Changing a nanobody against an archaeal UPF0033 protein

The target is a UPF0033 domain-containing protein from Archaea: MSDTYKLECFGLVCPMPVAKTKKELQKMNSGDILIVKGDFGEAAENIKRYVEKHGGEIVKHKVEGDNYYLKIKKL

The starting nanobody, numbered sequentially along its chain, is: QVQLQESGGGLVQAGGSLRLSCAASGNPVSDYVMGWYRQAPGKEREFVAGINDDDTYYADSVKGRFTISRDNAKNTVYLQMNSLKPEDTAVYYCAAFSLDSVGGYWGQGTQVTVSS

Predicted complex (target, then binder):
């Protein structure tokens, strides 16, 4: 029933990771999952703030060095 | 292709204000994710502020002091810089990115110097 989408943001400068996350969430339905990975840790915080204000929930947030993994549920 | 030209830089005292302009030609700024970036001597270029549609984004170091805005009729993006600090001294660049690409279109930069 719910779908899982993936977005990789390696090598992207801000604000492109959050801009791409916004675009993906616009395609998705309530209950769908978006997994976002990247290599610039500041982008992860920007994505988290955007998602929490715009109808999403951060289900999982892992950071290892500058690399990040976000699992986002569209509400 | 979009071409970008920054203006409005200069010398300003700490605590002062400047407004930078990024005039675009070739394509509308509304077709892009627009951003301001800066590079101080000997440092890497860092993100300052961005705008995508009506959503704005800021580096933590400038939140509450800098405001990005866009005027589609003038095809121009602005950076209002208030409460300037010496550490804001840098060359400021405007850039335009499409969501379909990794690279972007960059201006030539405008120098901002904040004296103590």
């Amino acid at each position: 029933m719910s779908d899982t989408y993936k977005l990789e943001c390696f090598g992207l400068v801000c604000p492109m990771p959050v801009a791409k996350t916004k675009k993906e969430l616009q395609k998705m339905n309530s209950g769908d999952i978006l997994i976002v990975k990247g290599d610039f840790g500041e982008a992860a915080e920007n994505i988290k703030r955007y998602v929490e204000k715009h109808g999403g929930e951060i289900v999982k947030h892992k950071v290892e060095g500058d690399n990040y993994y976000l699992k986002i549920k569209k509400l | 292709q979009v071409q970008l030209q920054e203006s409005g830089g200069g010398l300003v005292q700490a605590g002062g204000s400047l407004r930078l302009s990024c005039a675009a030609s070739g394509n509308p700024v509304s077709d892009y994710v627009m951003g301001w970036y800066r590079q101080a001597p000997g440092k890497e270029r860092e993100f300052v502020a961005g705008i995508n549609d009506d959503d704005t984004y800021y580096a933590d170091s400038v939140k509450g002091r800098f405001t990005i805005s866009r005027d589609n009729a003038k095809n121009t993006v602005y950076l209002q810089m208030n409460s300037l600090k010496p550490e804001d001294t840098a060359v400021y660049y405007c850039a335009a990115f499409s969501l379909d690409s990794v690279g972007g279109y960059w201006g030539q930069g405008t120098q901002v110097t904040v004296s103590s």

Every structure and outcome here is a computer prediction, with nothing measured in the lab.

Relative to the starting nanobody, our first parent sequence, G50→P/N52→G/S98→F is predicted to bind far worse. The original residues only graze the target: G50 at P15, N52 at A19 and K22, and S98 at M16. The variant cannot be placed reliably. Proline restricts a backbone and glycine loosens it, so the binder's CDR2 loop may be distorted, though no single change can be blamed.

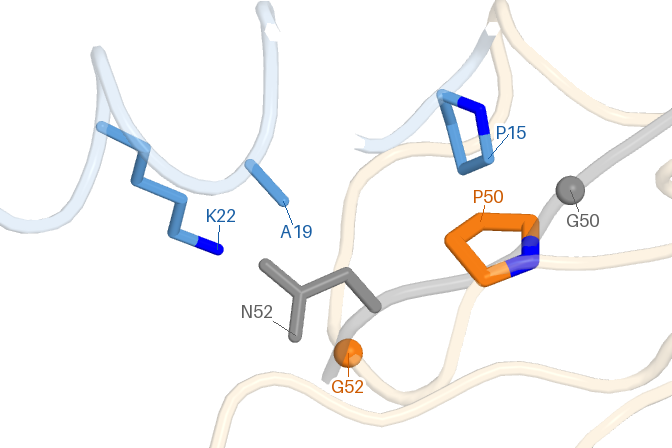
N52→G and G50→P near target P15, A19 and K22, with old side chains gray, new ones orange and target residues blue. Dashes in these pictures mark polar contacts in a single prediction; a bond that most other predictions lack is treated as absent in the text.

Checked in silico, D53→W/F97→H looks like a downgrade. In the parent sequence, D53 forms a salt bridge with target K22, and F97, in CDR3, rests against target V13 and M16. Giving up a charge pair and a hydrophobic ring could both matter, but there is no dependable model of the new contacts.

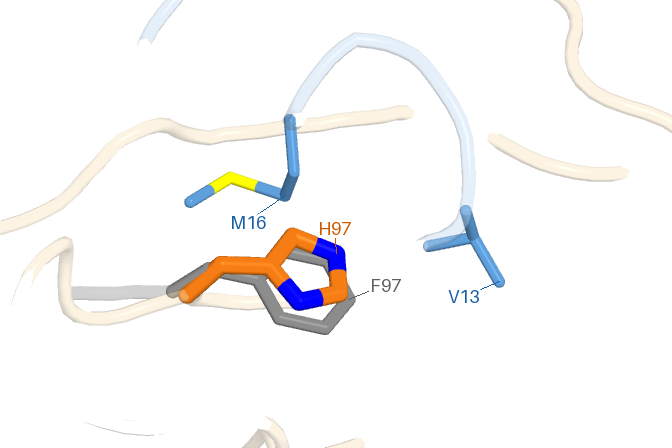
F97→H beside target V13 and M16.

I'd call D53→W alone a predicted loser for binding. Again no clear binding position emerges. Tryptophan cannot keep the salt bridge to target K22, and in this parent sequence it apparently offers too little in return.

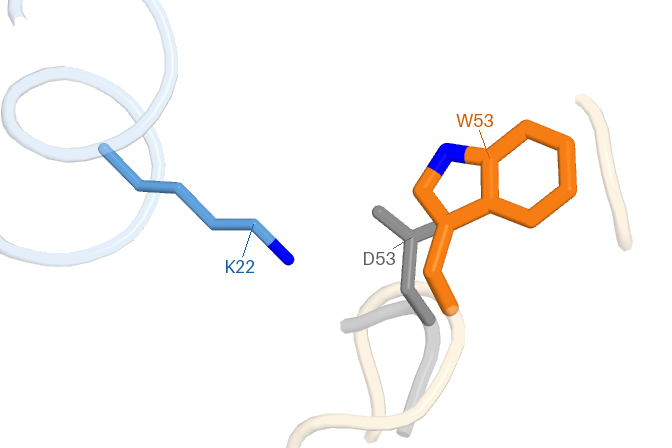
D53→W beside target K22.

Relative to the parent sequence, F97→I/L99→Y is expected to bind about the same. I97 keeps target M16 but loses V13. Like the leucine, Y99 touches target A19 and K23 and makes a backbone hydrogen bond to K20, but it trades packing against K20 for M16. The gains and losses may cancel, and neither change is kept.

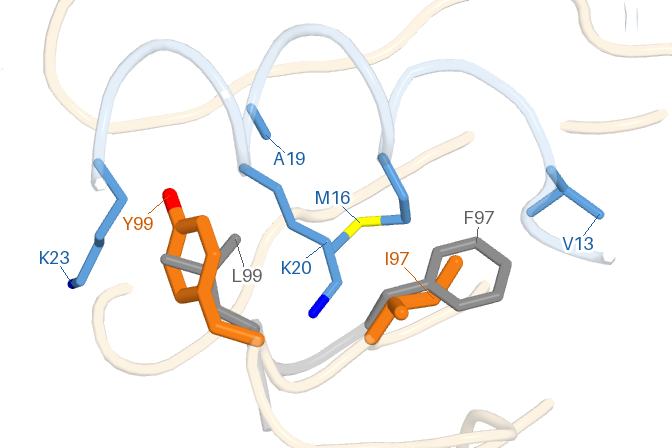
L99→Y and F97→I among target V13, M16, A19, K20 and K23.

In silico, D53→R/Y57→W/L99→I looks like a large downgrade, with no trustworthy complex. Arginine puts a positive charge where aspartate paired with target K22, which suggests repulsion. Tryptophan also adds bulk where Y57 meets target P15 and V18, while isoleucine reshapes the side chain facing target A19, K20 and K23.

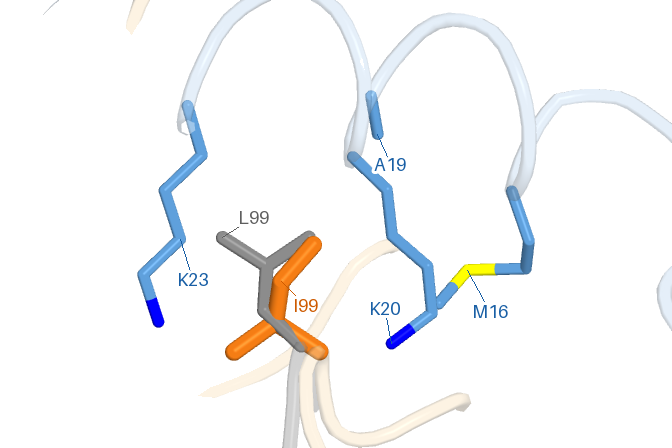
L99→I near target M16, A19, K20 and K23.

I'd call L99→E a loser for predicted binding. Glutamate might seem a natural partner for target K20 and K23, yet the variant finds no convincing fit. Lysine has a long hydrocarbon stem beneath its charge, and leucine's packing on these residues and target A19 is probably worth more than an exposed charge pair.

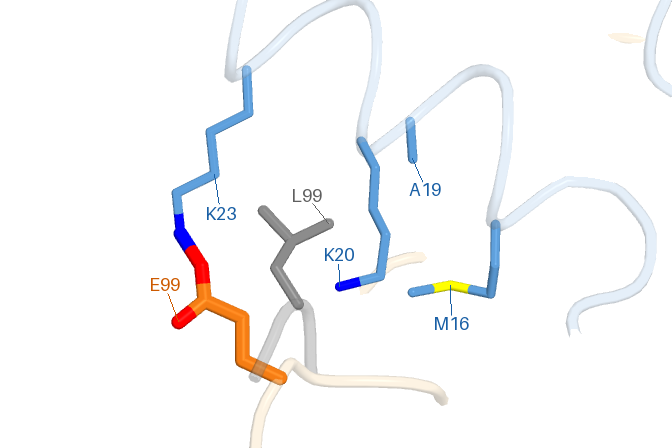
L99→E near target M16, A19, K20 and K23.

Relative to the parent sequence, N52→Y/Y57→L/L99→I is predicted to bind far better. Where N52 hardly reached the target, Y52 lies against its P15, V18, A19 and K22, a largely nonpolar patch that should suit an aromatic ring. L57 keeps target P15 and exchanges V18 for N46, while I99 preserves the leucine's contacts. Binder D53 also gains packing against target K22. This variant becomes the parent sequence.

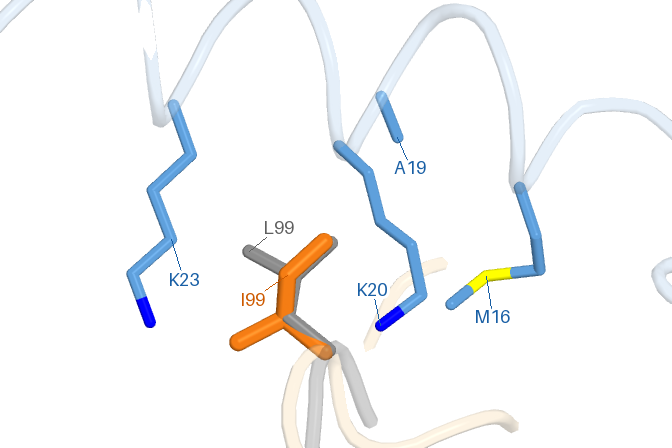
L99→I with target M16, A19, K20 and K23.

Checked computationally, G50→K/F97→M/I99→S looks like a severe downgrade, and its placement is uncertain. Lysine may crowd target P15, which glycine only brushed. Methionine replaces the ring against target V13 and M16, and small, polar serine probably cannot match isoleucine's packing along the target helix.

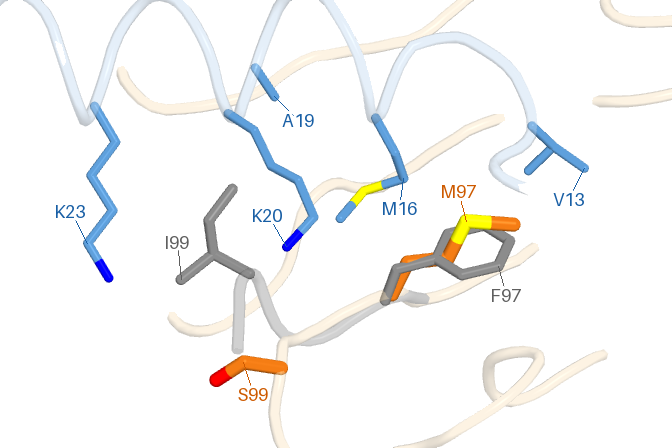
I99→S and F97→M, laid onto the earlier design's pose, near target V13, M16, A19, K20 and K23.

I'd call the reversion Y52→N a predicted loser. Asparagine gives up target P15 and V18 and merely grazes A19 and K22, and binder D53 loses its packing on target K22. This step isolates the tyrosine and shows that it contributes to the earlier gain, so Y52 stays.

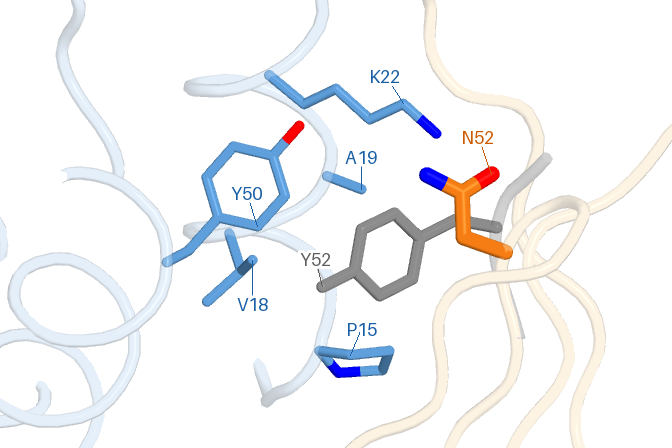
Y52→N among target P15, V18, A19, K22 and Y50.

Relative to the current parent sequence, D53→W is predicted to bind better. The salt bridge to target K22 goes, but W53 still packs against that lysine and adds target A19. The change is carried forward. It hurt in the starting nanobody, so its value depends on context: perhaps neighboring Y52 now steadies the loop enough for the large ring to settle on the helix.

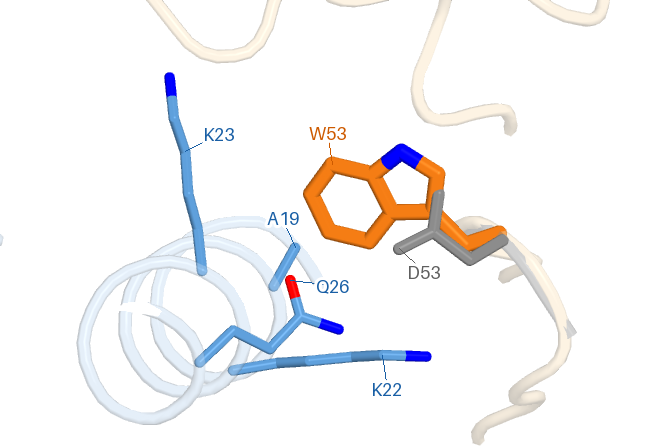
D53→W near target A19, K22, K23 and Q26.

In silico, G50→V/I99→L looks like a large downgrade, with no reliable complex to inspect. Leucine at 99 previously made the same contacts as isoleucine, so suspicion falls on valine, which adds a branched side chain close to target P15.

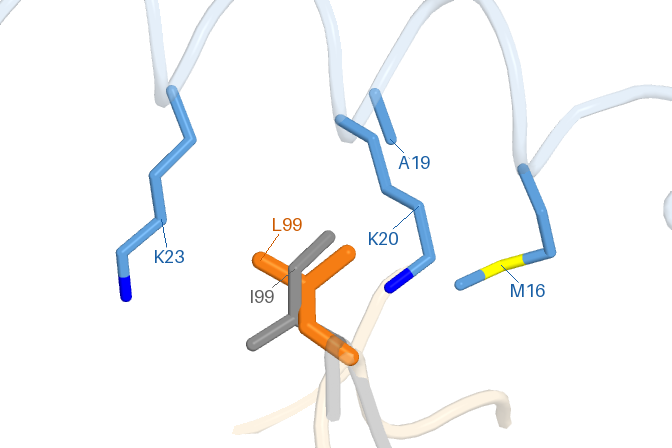
I99→L near target M16, A19, K20 and K23.

I'd call G50→N/Y52→L/D55→E a heavy loser for modelled binding. It adds a side chain near target P15, removes the ring covering target P15, V18, A19 and K22, and lengthens an acid that both packs and pairs with that lysine. Without a credible bound structure, these effects cannot be separated.

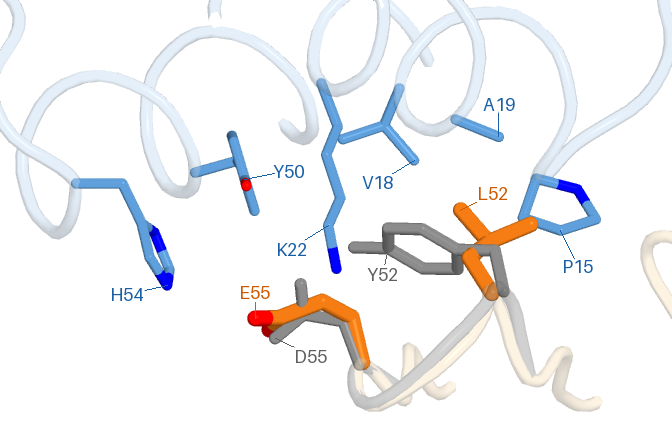
Y52→L and D55→E, laid onto the earlier design's pose, near target P15, V18, A19 and K22.

Relative to the parent sequence, F97→H/D100→Q is expected to bind better, and both changes are kept. H97 retains target M16 but loses V13, and Q100 makes no lasting contact where D100 had a salt bridge to target K23. Meanwhile, binder W53 gains packing on K23. Releasing the lysine may free it to lie against the tryptophan, but the contacts do not fully explain the gain, and neither change earns the credit alone.

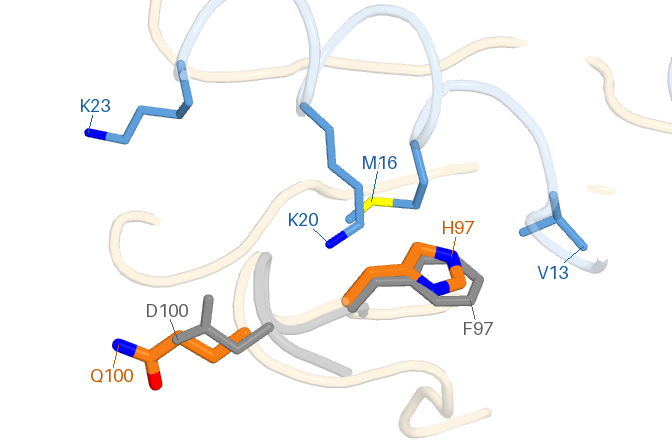
F97→H and D100→Q near target V13, M16, K20 and K23.

Checked in silico, V33→Y looks like a major downgrade. V33, in CDR1, nestles against target P15, M16 and A19, whereas the tyrosine variant has no well-defined fit. The likely reading is that valine already fills this space and a ring is too large.

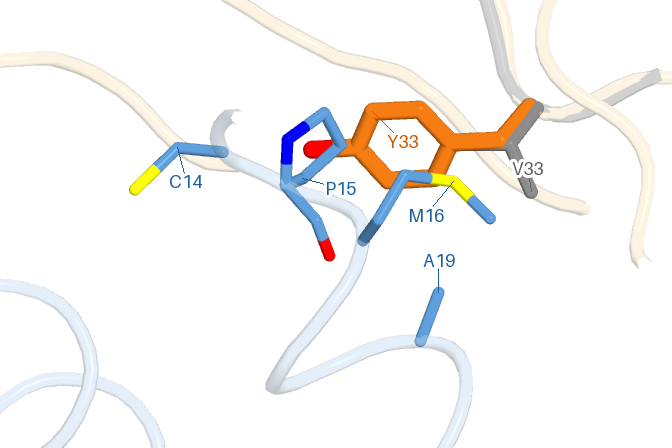
V33→Y, laid onto the earlier design's pose, near target C14, P15, M16 and A19.

I'd call G50→S a predicted loser by a wide margin. With nothing else changed, even a small side chain is enough to leave the complex uncertain. Glycine's faint contact with target P15 thus understates its importance: it may leave room for the proline, or allow a backbone shape that other residues resist.

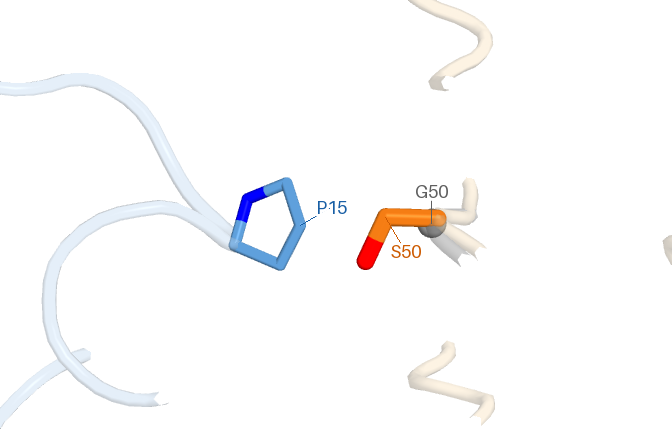
G50→S, laid onto the earlier design's pose, beside target P15.

Relative to the parent sequence, G50→A/D55→Y is predicted to bind far worse, and no dependable placement emerges. Tyrosine cannot keep D55's salt bridge to target K22, and alanine adds a methyl group near target P15. Given the serine result, alanine might suffice to explain the loss, but this step does not isolate it.

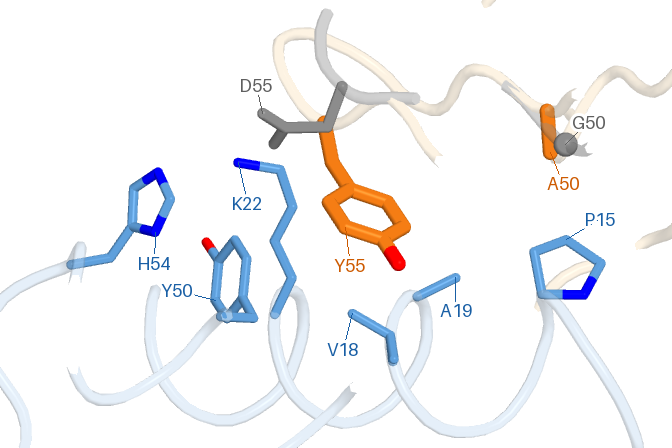
D55→Y and G50→A near target P15, V18, A19 and K22.

The best design carries N52→Y/D53→W/Y57→L/F97→H/L99→I/D100→Q. Its interface is modelled with confidence, and it is predicted to bind far better than the start.

Its sequence is: QVQLQESGGGLVQAGGSLRLSCAASGNPVSDYVMGWYRQAPGKEREFVAGIYWDDTLYADSVKGRFTISRDNAKNTVYLQMNSLKPEDTAVYYCAAHSIQSVGGYWGQGTQVTVSS

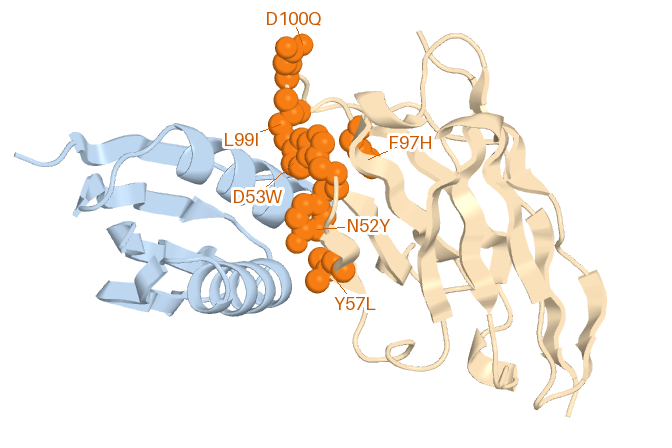
The final complex, with the target pale blue, the binder pale orange and side chains that differ from the start as orange spheres.

The predictions favor a binder that closely covers target P15 and the helix after it. That means compact V33 against target P15, M16 and A19, aromatic Y52 across target P15, V18, A19 and K22, and W53 along target A19, K22 and K23, although tryptophan helps only in the background containing Y52, L57 and I99. Position 99 suits a sizeable, largely hydrophobic residue with a backbone hydrogen bond to target K20. Position 97 seems more tolerant, since phenylalanine, isoleucine and histidine all reach target M16.

Around this core, binder L57 meets target P15 and N46, and the acidic D54 and D55 pair with target K22. The framework aromatics Y37 and F47, never varied, cover target V13 through P15, with Y37 hydrogen bonding to the backbone of target C14. The predictions argue against a bulky ring at binder position 33, an acid at 99 and, less certainly, a positive charge at 53. Most consistently, they favor keeping glycine at 50, since every variant that replaces it fares far worse.